The starting design is a nanobody modelled against a bacterial plasmid pRiA4b Orf3-like domain-containing protein, and it sits on a mostly loop-built surface, touching it with all three CDRs and part of its framework. Nothing here has been tested at the bench, so the structures and all effects on binding are computed predictions.

Target sequence: MKNQIFKFRVSIDKRIYRVLEVKGGMSLYKFAETITKAYDFYFDHCFGFFNVTQGNIFDSEEVYELFTDLEDCESTPGAKGVKKEYVSAVFHPGKKMTFYFDYGDDWHFLTECLEVNEPNSQKKYPQVVEAKGKIEQYPIYDDEDEEDFDDDAFEEAINQR

Starting nanobody: QVQLVESGGGLVQAGGSLRLSCAASGFTFSYGRVWWYRQAPGKEREWVAAILLSNGSSWYADSVKGRFTISRDNAKNTVYLQMNSLKPEDTAVYYCNVIEFLGDLSAKSYWGQGTQVTVSA

Here is the predicted structure of the unmutated complex.
Amino acid sequence: MKNQIFKFRVSIDKRIYRVLEVKGGMSLYKFAETITKAYDFYFDHCFGFFNVTQGNIFDSEEVYELFTDLEDCESTPGAKGVKKEYVSAVFHPGKKMTFYFDYGDDWHFLTECLEVNEPNSQKKYPQVVEAKGKIEQYPIYDDEDEEDFDDDAFEEAINQR
Amino acid sequence: QVQLVESGGGLVQAGGSLRLSCAASGFTFSYGRVWWYRQAPGKEREWVAAILLSNGSSWYADSVKGRFTISRDNAKNTVYLQMNSLKPEDTAVYYCNVIEFLGDLSAKSYWGQGTQVTVSA
């Protein structure tokens, strides 16, 4: 399993995803780094993998998070670390987890294992094999669109009816 | 540098209510994760409730769901635990834990000294 190739779809939503091929022996720490690189994100925040993929991910019973590998840090109760846990031990075809990145900006990536294959000697791993959509980790917003929709003015207009 | 002070504990009859506070100093209270834990004599420390400071997302241990509510006031650097319908088994020292994000994939936890909650039958 460690030498086999795990294929993943890692998506923010239906329009924005990456398809990745990684070795089963890749740690979850390196997998997190690989995901962020596939999105052109800096690998600059704490993160975890959570088994709940709908609703509140923090109700998860299967958790792998960076805090568990830090010496002076309290982790989610029952959580495992990410540096000594590897892809083939955690995932199998059809398994989904939330990759949660950045406890301030709350990035959620649905991480689905699609298939497991033998390595191709002509390929290097890890590899991004498909990319759809673009999103920026630190966007610069234009305030003009939000000023056109004033929530307070909208609420007052409704209440005057 | 970082200091956490729990308060609001005391003696209360079963069915009563208490509100615990966890006040932080030396820490910018807008980005982090706060846990409430409790430890009864002779028992292991157990997790009770948690909140993300950035957006107020919260979650609870099964033993307290529906009875306890965690909340935040970032302007006062304070997290609250509202405890309703208290039971004798809620008797414990209650501690808060705050994670400070240090950047570069690093973080550190801080613990308060605890506040005693005693629920009489």
């Amino acid at each position: 399993m460690k030498n086999q190739i795990f294929k993943f779809r890692v998506s923010i939503d239906k329009r924005i995803y990456r398809v990745l091929e990684v070795k089963g022996g890749m740690s979850l720490y390196k997998f997190a780094e690989t995901i962020t690189k596939a999105y052109d994100f800096y690998f600059d925040h704490c993160f975890g993998f959570f088994n709940v993929t709908q609703g509140n991910i923090f109700d998860s019973e299967e958790v792998y998070e960076l805090f568990t590998d830090l010496e002076d840090c309290e982790s989610t109760p029952g959580a495992k670390g990410v540096k000594k846990e590897y892809v083939s031990a955690v995932f199998h075809p059809g398994k989904k987890m939330t990759f949660y990145f950045d406890y301030g900006d709350d990035w959620h990536f649905l991480t689905e294992c699609l298939e497991v294959n033998e390595p191709n000697s002509q390929k290097k791993y890890p590899q991004v094999v498909e990319a759809k959509g673009k999103i920026e980790q630190y966007p610069i917003y234009d305030d003009e669109d939000e000023e056109d929709f004033d929530d307070d003015a909208f609420e007052e207009a409704i209440n005057q009816r | 540098q970082v200091q956490l002070v729990e308060s609001g504990g005391g003696l209360v009859q079963a069915g009563g209510s208490l509100r615990l506070s966890c006040a932080a100093s030396g820490f910018t209270f807008s980005y982090g994760r706060v846990w409430w834990y409790r430890q009864a004599p002779g028992k292991e420390r157990e997790w009770v409730a948690a909140i993300l400071l950035s957006n107020g997302s919260s979650w609870y241990a099964d033993s307290v769901k529906g009875r306890f509510t965690i909340s935040r006031d970032n302007a006062k650097n304070t997290v609250y635990l509202q405890m309703n319908s208290l039971k004798p088994e809620d008797t414990a020292v209650y501690y808060c834990n705050v994670i400070e994000f240090l950047g570069d994939l690093s973080a550190k936890s801080y613990w308060g000294q605890g506040t005693q909650v005693t629920v009489s039958a």

Numbering runs sequentially along each chain rather than by an antibody scheme. In CDR3, Leu105 nestles among the target's Phe43, His45, Phe47 and Leu66, while Ile99 and Ala107 lean on target Phe67. Arg33 of CDR1 forms a salt bridge with target Glu65 and, along with Ser109 and Trp35, engages the target loop from Asp72 to Pro77. CDR2 covers the target's Phe58 and reaches its loop from Tyr103 to Asp106. Each step mutates the parent sequence, meaning the best design so far.

The first step changes tryptophan 59 to leucine and alanine 107 to methionine, and is predicted to be severely damaging. In the parent, Trp59 rests on target Phe58 and Ala107 on target Phe67, but the mutant has no reliable pose. Leucine may cover too little of one ring, or methionine may crowd the other; the pair cannot tell us which.

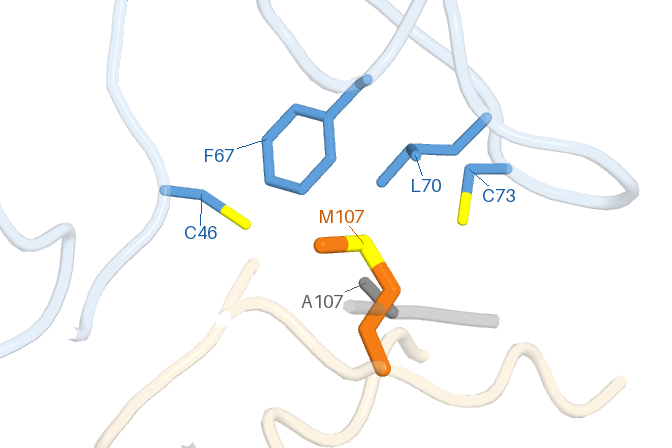
Alanine 107 to methionine near target Cys46, Phe67, Leu70 and Cys73, with the old side chain gray, the new one orange and the target's residues blue. The close-ups each come from a single predicted structure, whose polar contacts are dashed; the text follows the consensus of the predictions, so the two can differ.

Tyrosine 31 to tryptophan with phenylalanine 101 to methionine is predicted to be tolerated. The new indole lies on target Tyr103 and Gly104 just as the tyrosine does. Met101 keeps the contact with target Cys46 and also reaches target Phe67 and Tyr103. These and some new contacts elsewhere bring no clear gain, so the parent stays.

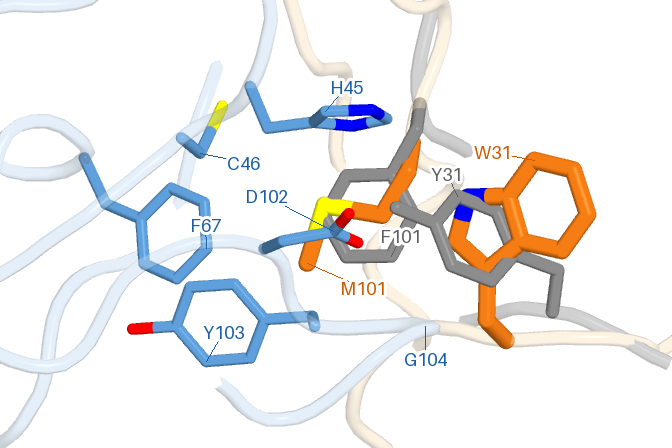
Tyrosine 31 to tryptophan and phenylalanine 101 to methionine, with target Cys46, Phe67, Tyr103 and Gly104.

Next come tryptophan 35 to glutamine and glutamate 100 to arginine, which together are predicted to strengthen binding. Trp35 lies against target Thr76 and Pro77, whereas Gln35 hydrogen bonds to the backbone of target Glu74; the nanobody's Tyr37 loses its own bond to that residue. A slim amide plausibly suits this polar loop better than a bulky ring. Position 100 makes no lasting contact in either form, but its charge reversal could help near so acidic a target, so neither mutation can take sole credit. Both enter the parent sequence.

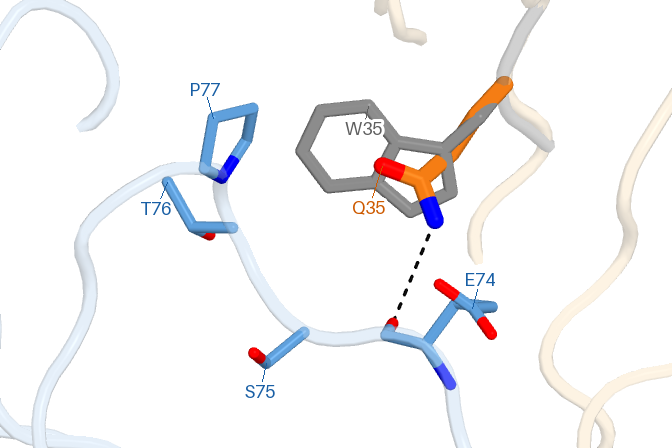
Tryptophan 35 to glutamine beside target Glu74, Ser75, Thr76 and Pro77.

Changing arginine 33 to proline and serine 58 to asparagine is predicted to weaken binding sharply. Pro33 still touches target Phe67, but the salt bridge to target Glu65 and the hydrogen bond to target Thr76 are gone. Asn58 drops the backbone bond that Ser58 makes to target Asn56. The pose shifts, and the nanobody's Leu105 slips off target Phe47. Losing arginine's polar contacts is a likely cause, though proline may also distort the backbone and the asparagine may contribute.

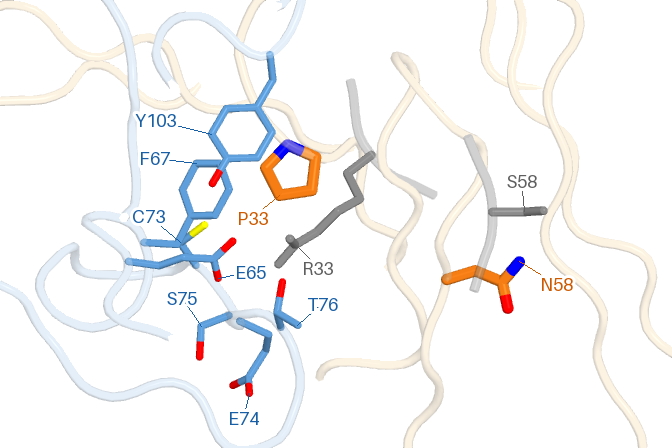
Arginine 33 to proline and serine 58 to asparagine, with target Glu65, Phe67, Glu74 and Thr76.

Serine 58 to glycine, on its own, is predicted to be neutral. The hydrogen bond to target Asn56 comes from the main chain and survives, which suggests that the serine side chain adds little. The parent keeps its serine.

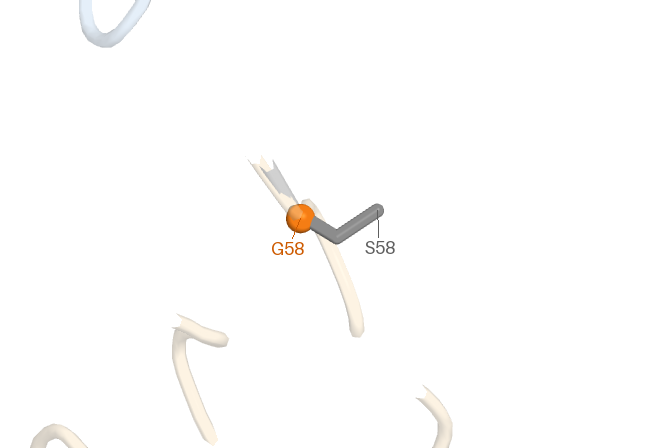
Serine 58 to glycine, with no target residue near enough to be drawn.

The sixth step pairs leucine 52 to phenylalanine with serine 109 to lysine, and the predicted damage is heavy. In the parent, Leu52 rests on target Phe58, while Ser109 lies against target Cys73, pairs its backbone with that of target Asp72 and bonds to the backbone of target Glu74. The mutant does not settle into a dependable pose. Either larger side chain could be too much for its site.

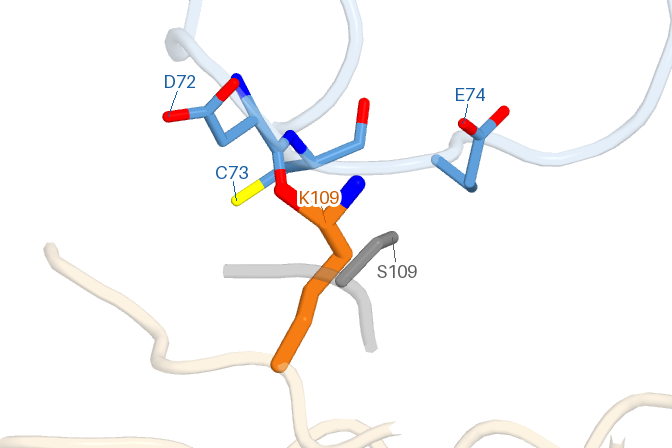
Serine 109 to lysine next to target Asp72, Cys73 and Glu74.

Phenylalanine 101 to tyrosine is predicted to leave binding about where it is. In the current parent, Phe101 touches target Phe67 and Tyr103. Tyrosine retains only the latter, and a main-chain bond appears between nanobody Asp104 and target Asp44. Taken with the earlier methionine, this suggests a forgiving position for sizeable, mostly nonpolar side chains. The mutation is not kept.

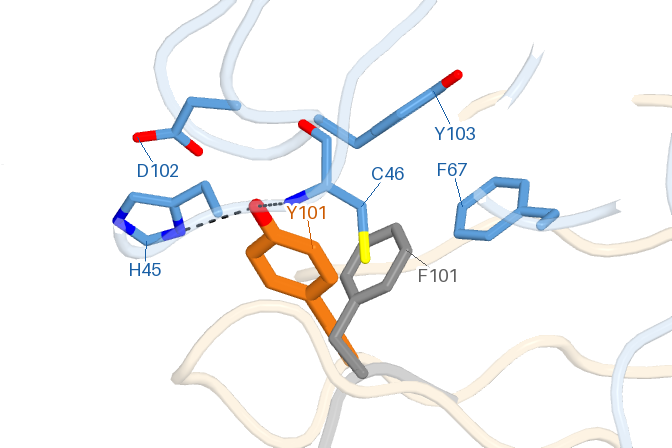
Phenylalanine 101 to tyrosine among target His45, Cys46, Phe67 and Tyr103.

Serine 109 to arginine, alone, is predicted to be highly damaging. No trustworthy pose remains to replace the serine's close fit along target Asp72 to Glu74. A positive charge looks attractive between those acidic residues, but the serine's hydrogen bonds go to their backbone, and a long side chain probably obstructs that approach. The lysine tried earlier may suffer in the same way.

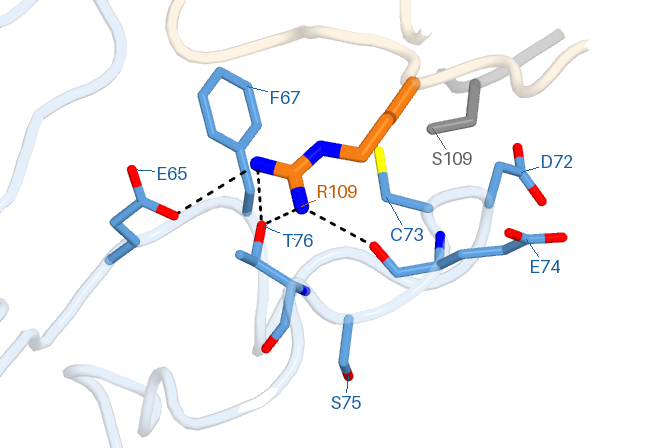
Serine 109 to arginine, with target Glu65, Phe67 and the loop from Asp72 to Thr76.

With asparagine 55 to tyrosine and serine 109 to leucine, binding is predicted to weaken. Tyr55 gives up the hydrogen bond to target Asp106, bonds instead to the backbone of target Gly104 and spreads over that loop. Leu109 preserves the main-chain pairing with target Asp72 but, lacking a hydroxyl, makes no bond to the backbone of target Glu74; the nanobody's Gln35 loses its bond there too. The added packing apparently fails to repay these polar losses, though the blame cannot be divided between the mutations.

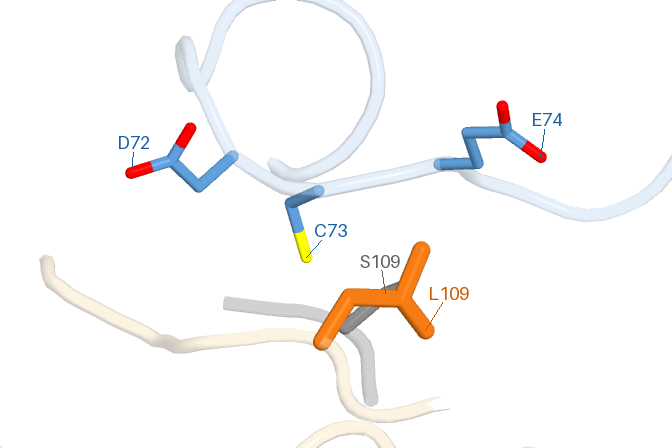
Serine 109 to leucine against target Asp72, Cys73 and Glu74.

Leucine 105 to valine, combined with serine 109 to arginine, is predicted to weaken binding greatly. The model cannot place this variant with any certainty. Valine might be too short for the pocket of target Phe43, His45, Phe47 and Leu66 that leucine fills, but Arg109 does comparable harm by itself, so we learn little about position 105.

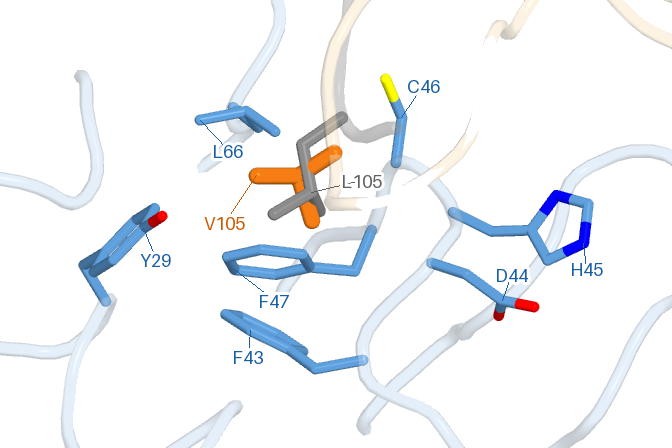
Leucine 105 to valine beside target Phe43, His45, Phe47 and Leu66.

Isoleucine 99 to leucine is predicted to be advantageous. Both isomers sit against target Phe67 and Cys73, so the direct contacts do not explain the difference. Elsewhere, nanobody Leu52 gains target Tyr103 and nanobody Asp104 bonds to the backbone of target Asp44, although both contacts also turn up in variants that do not improve. Moving the branch one carbon outward may simply let CDR3 seat better. Leu99 joins the parent sequence.

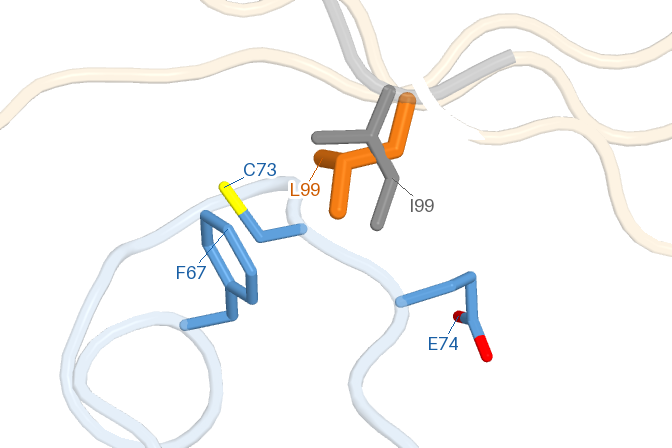
Isoleucine 99 to leucine near target Phe67, Cys73 and Glu74.

Arginine 33 to leucine together with serine 57 to tryptophan is predicted to be damaging. Leu33 stays on target Phe67 but cannot reproduce the salt bridge to target Glu65 or the hydrogen bonds to target Glu74 and Thr76. Trp57 extends the serine's contact with target Phe58 to target Asn56, Ile57 and His108, while nanobody Ala107 leaves target Phe67. The lost polar network is the likelier culprit, but the tryptophan is not tested separately.

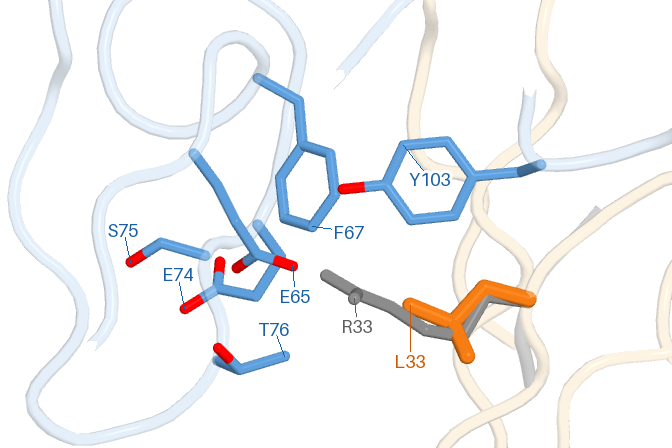
Arginine 33 to leucine, with target Glu65, Phe67, Glu74 and Thr76.

The single mutation of arginine 33 to threonine is predicted to weaken binding drastically, and it yields no convincing pose. Threonine can hydrogen bond, but it is short and uncharged. Proline and leucine fit the same reading: the site seems to need arginine's length to lie along target Phe67 and its guanidinium to link target Glu65 with the Glu74 to Thr76 segment.

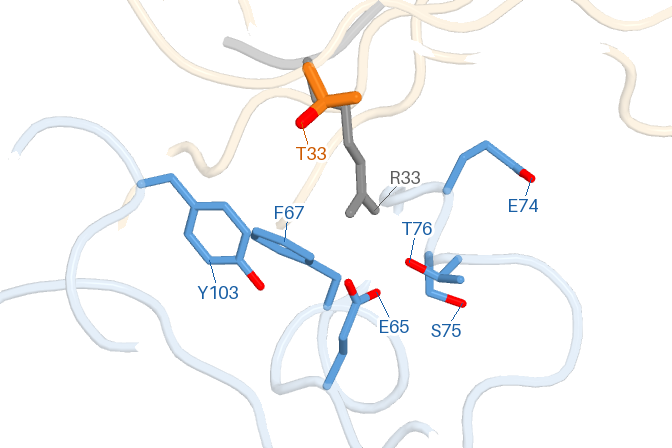
Arginine 33 to threonine, laid onto the parent's pose, near target Glu65, Phe67, Glu74 and Thr76.

For leucine 52 to glutamine, the prediction is weaker binding. Gln52 maintains the contacts with target Phe58 and Tyr103, and even adds hydrogen bonds to target Tyr100 and the backbone of target Tyr103. However, the nanobody's Arg33 loses target Phe67 and its bond to the backbone of target Glu74. Burying an amide among aromatic rings may cost more in desolvation than the new bonds return, and the disturbance of Arg33 may add to that.

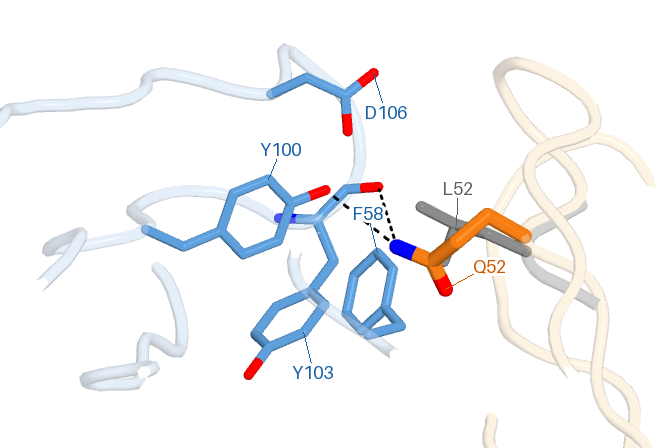
Leucine 52 to glutamine among target Phe58, Tyr100, Tyr103 and Asp106.

Leucine 99 to histidine with serine 109 to tyrosine is predicted to be very damaging. Both parent residues touch target Cys73, and with rings in their places no credible pose emerges. Histidine brings polarity to the nonpolar contact with target Phe67, and tyrosine brings bulk where serine hugs the loop. Either could be responsible.

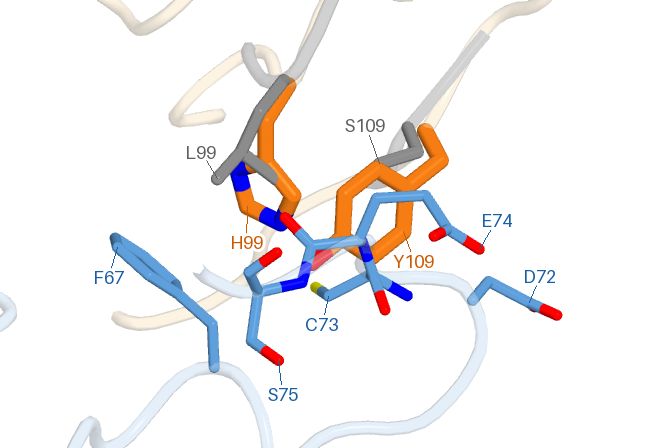
Serine 109 to tyrosine and leucine 99 to histidine, laid onto the parent's pose, with target Phe67 and Asp72 to Ser75.

The best design of the run therefore carries tryptophan 35 to glutamine, glutamate 100 to arginine and isoleucine 99 to leucine. It is predicted to bind much better than the starting design, and its interface is modelled with confidence.

Final nanobody: QVQLVESGGGLVQAGGSLRLSCAASGFTFSYGRVQWYRQAPGKEREWVAAILLSNGSSWYADSVKGRFTISRDNAKNTVYLQMNSLKPEDTAVYYCNVLRFLGDLSAKSYWGQGTQVTVSA

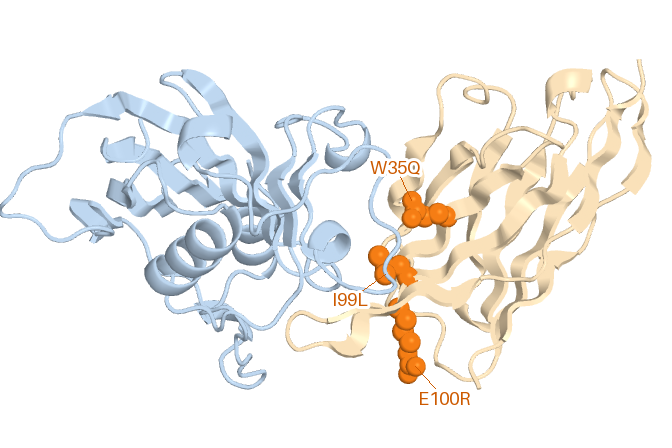
The whole final complex, with the target pale blue, the nanobody pale orange and the side chains that differ from the start as orange spheres.

For this target, the predictions favor a binder that meets the exposed backbone from Asp72 to Glu74 with well-placed polar groups and covers the neighbouring aromatics with nonpolar ones. On the nanobody, that means arginine at 33, reaching target Glu65, and a small serine at 109. Glutamine at 35 and arginine at 100 are favored as a pair. Leucine is preferred at 99, against target Phe67 and Cys73, and at 52, against target Phe58 and Tyr103. Leu105, Trp59, Ala107 and Asn55 are sensible to retain, though each is changed only alongside another mutation. Positions 31 and 101 accept some other large side chains, and 58 accepts glycine. The predictions argue against shortening or neutralizing residue 33, enlarging residue 109 even with a complementary charge, and putting a polar amide at 52. Extra contacts are no guarantee of better predicted binding, especially when they come at the expense of the hydrogen bonds around target Glu74.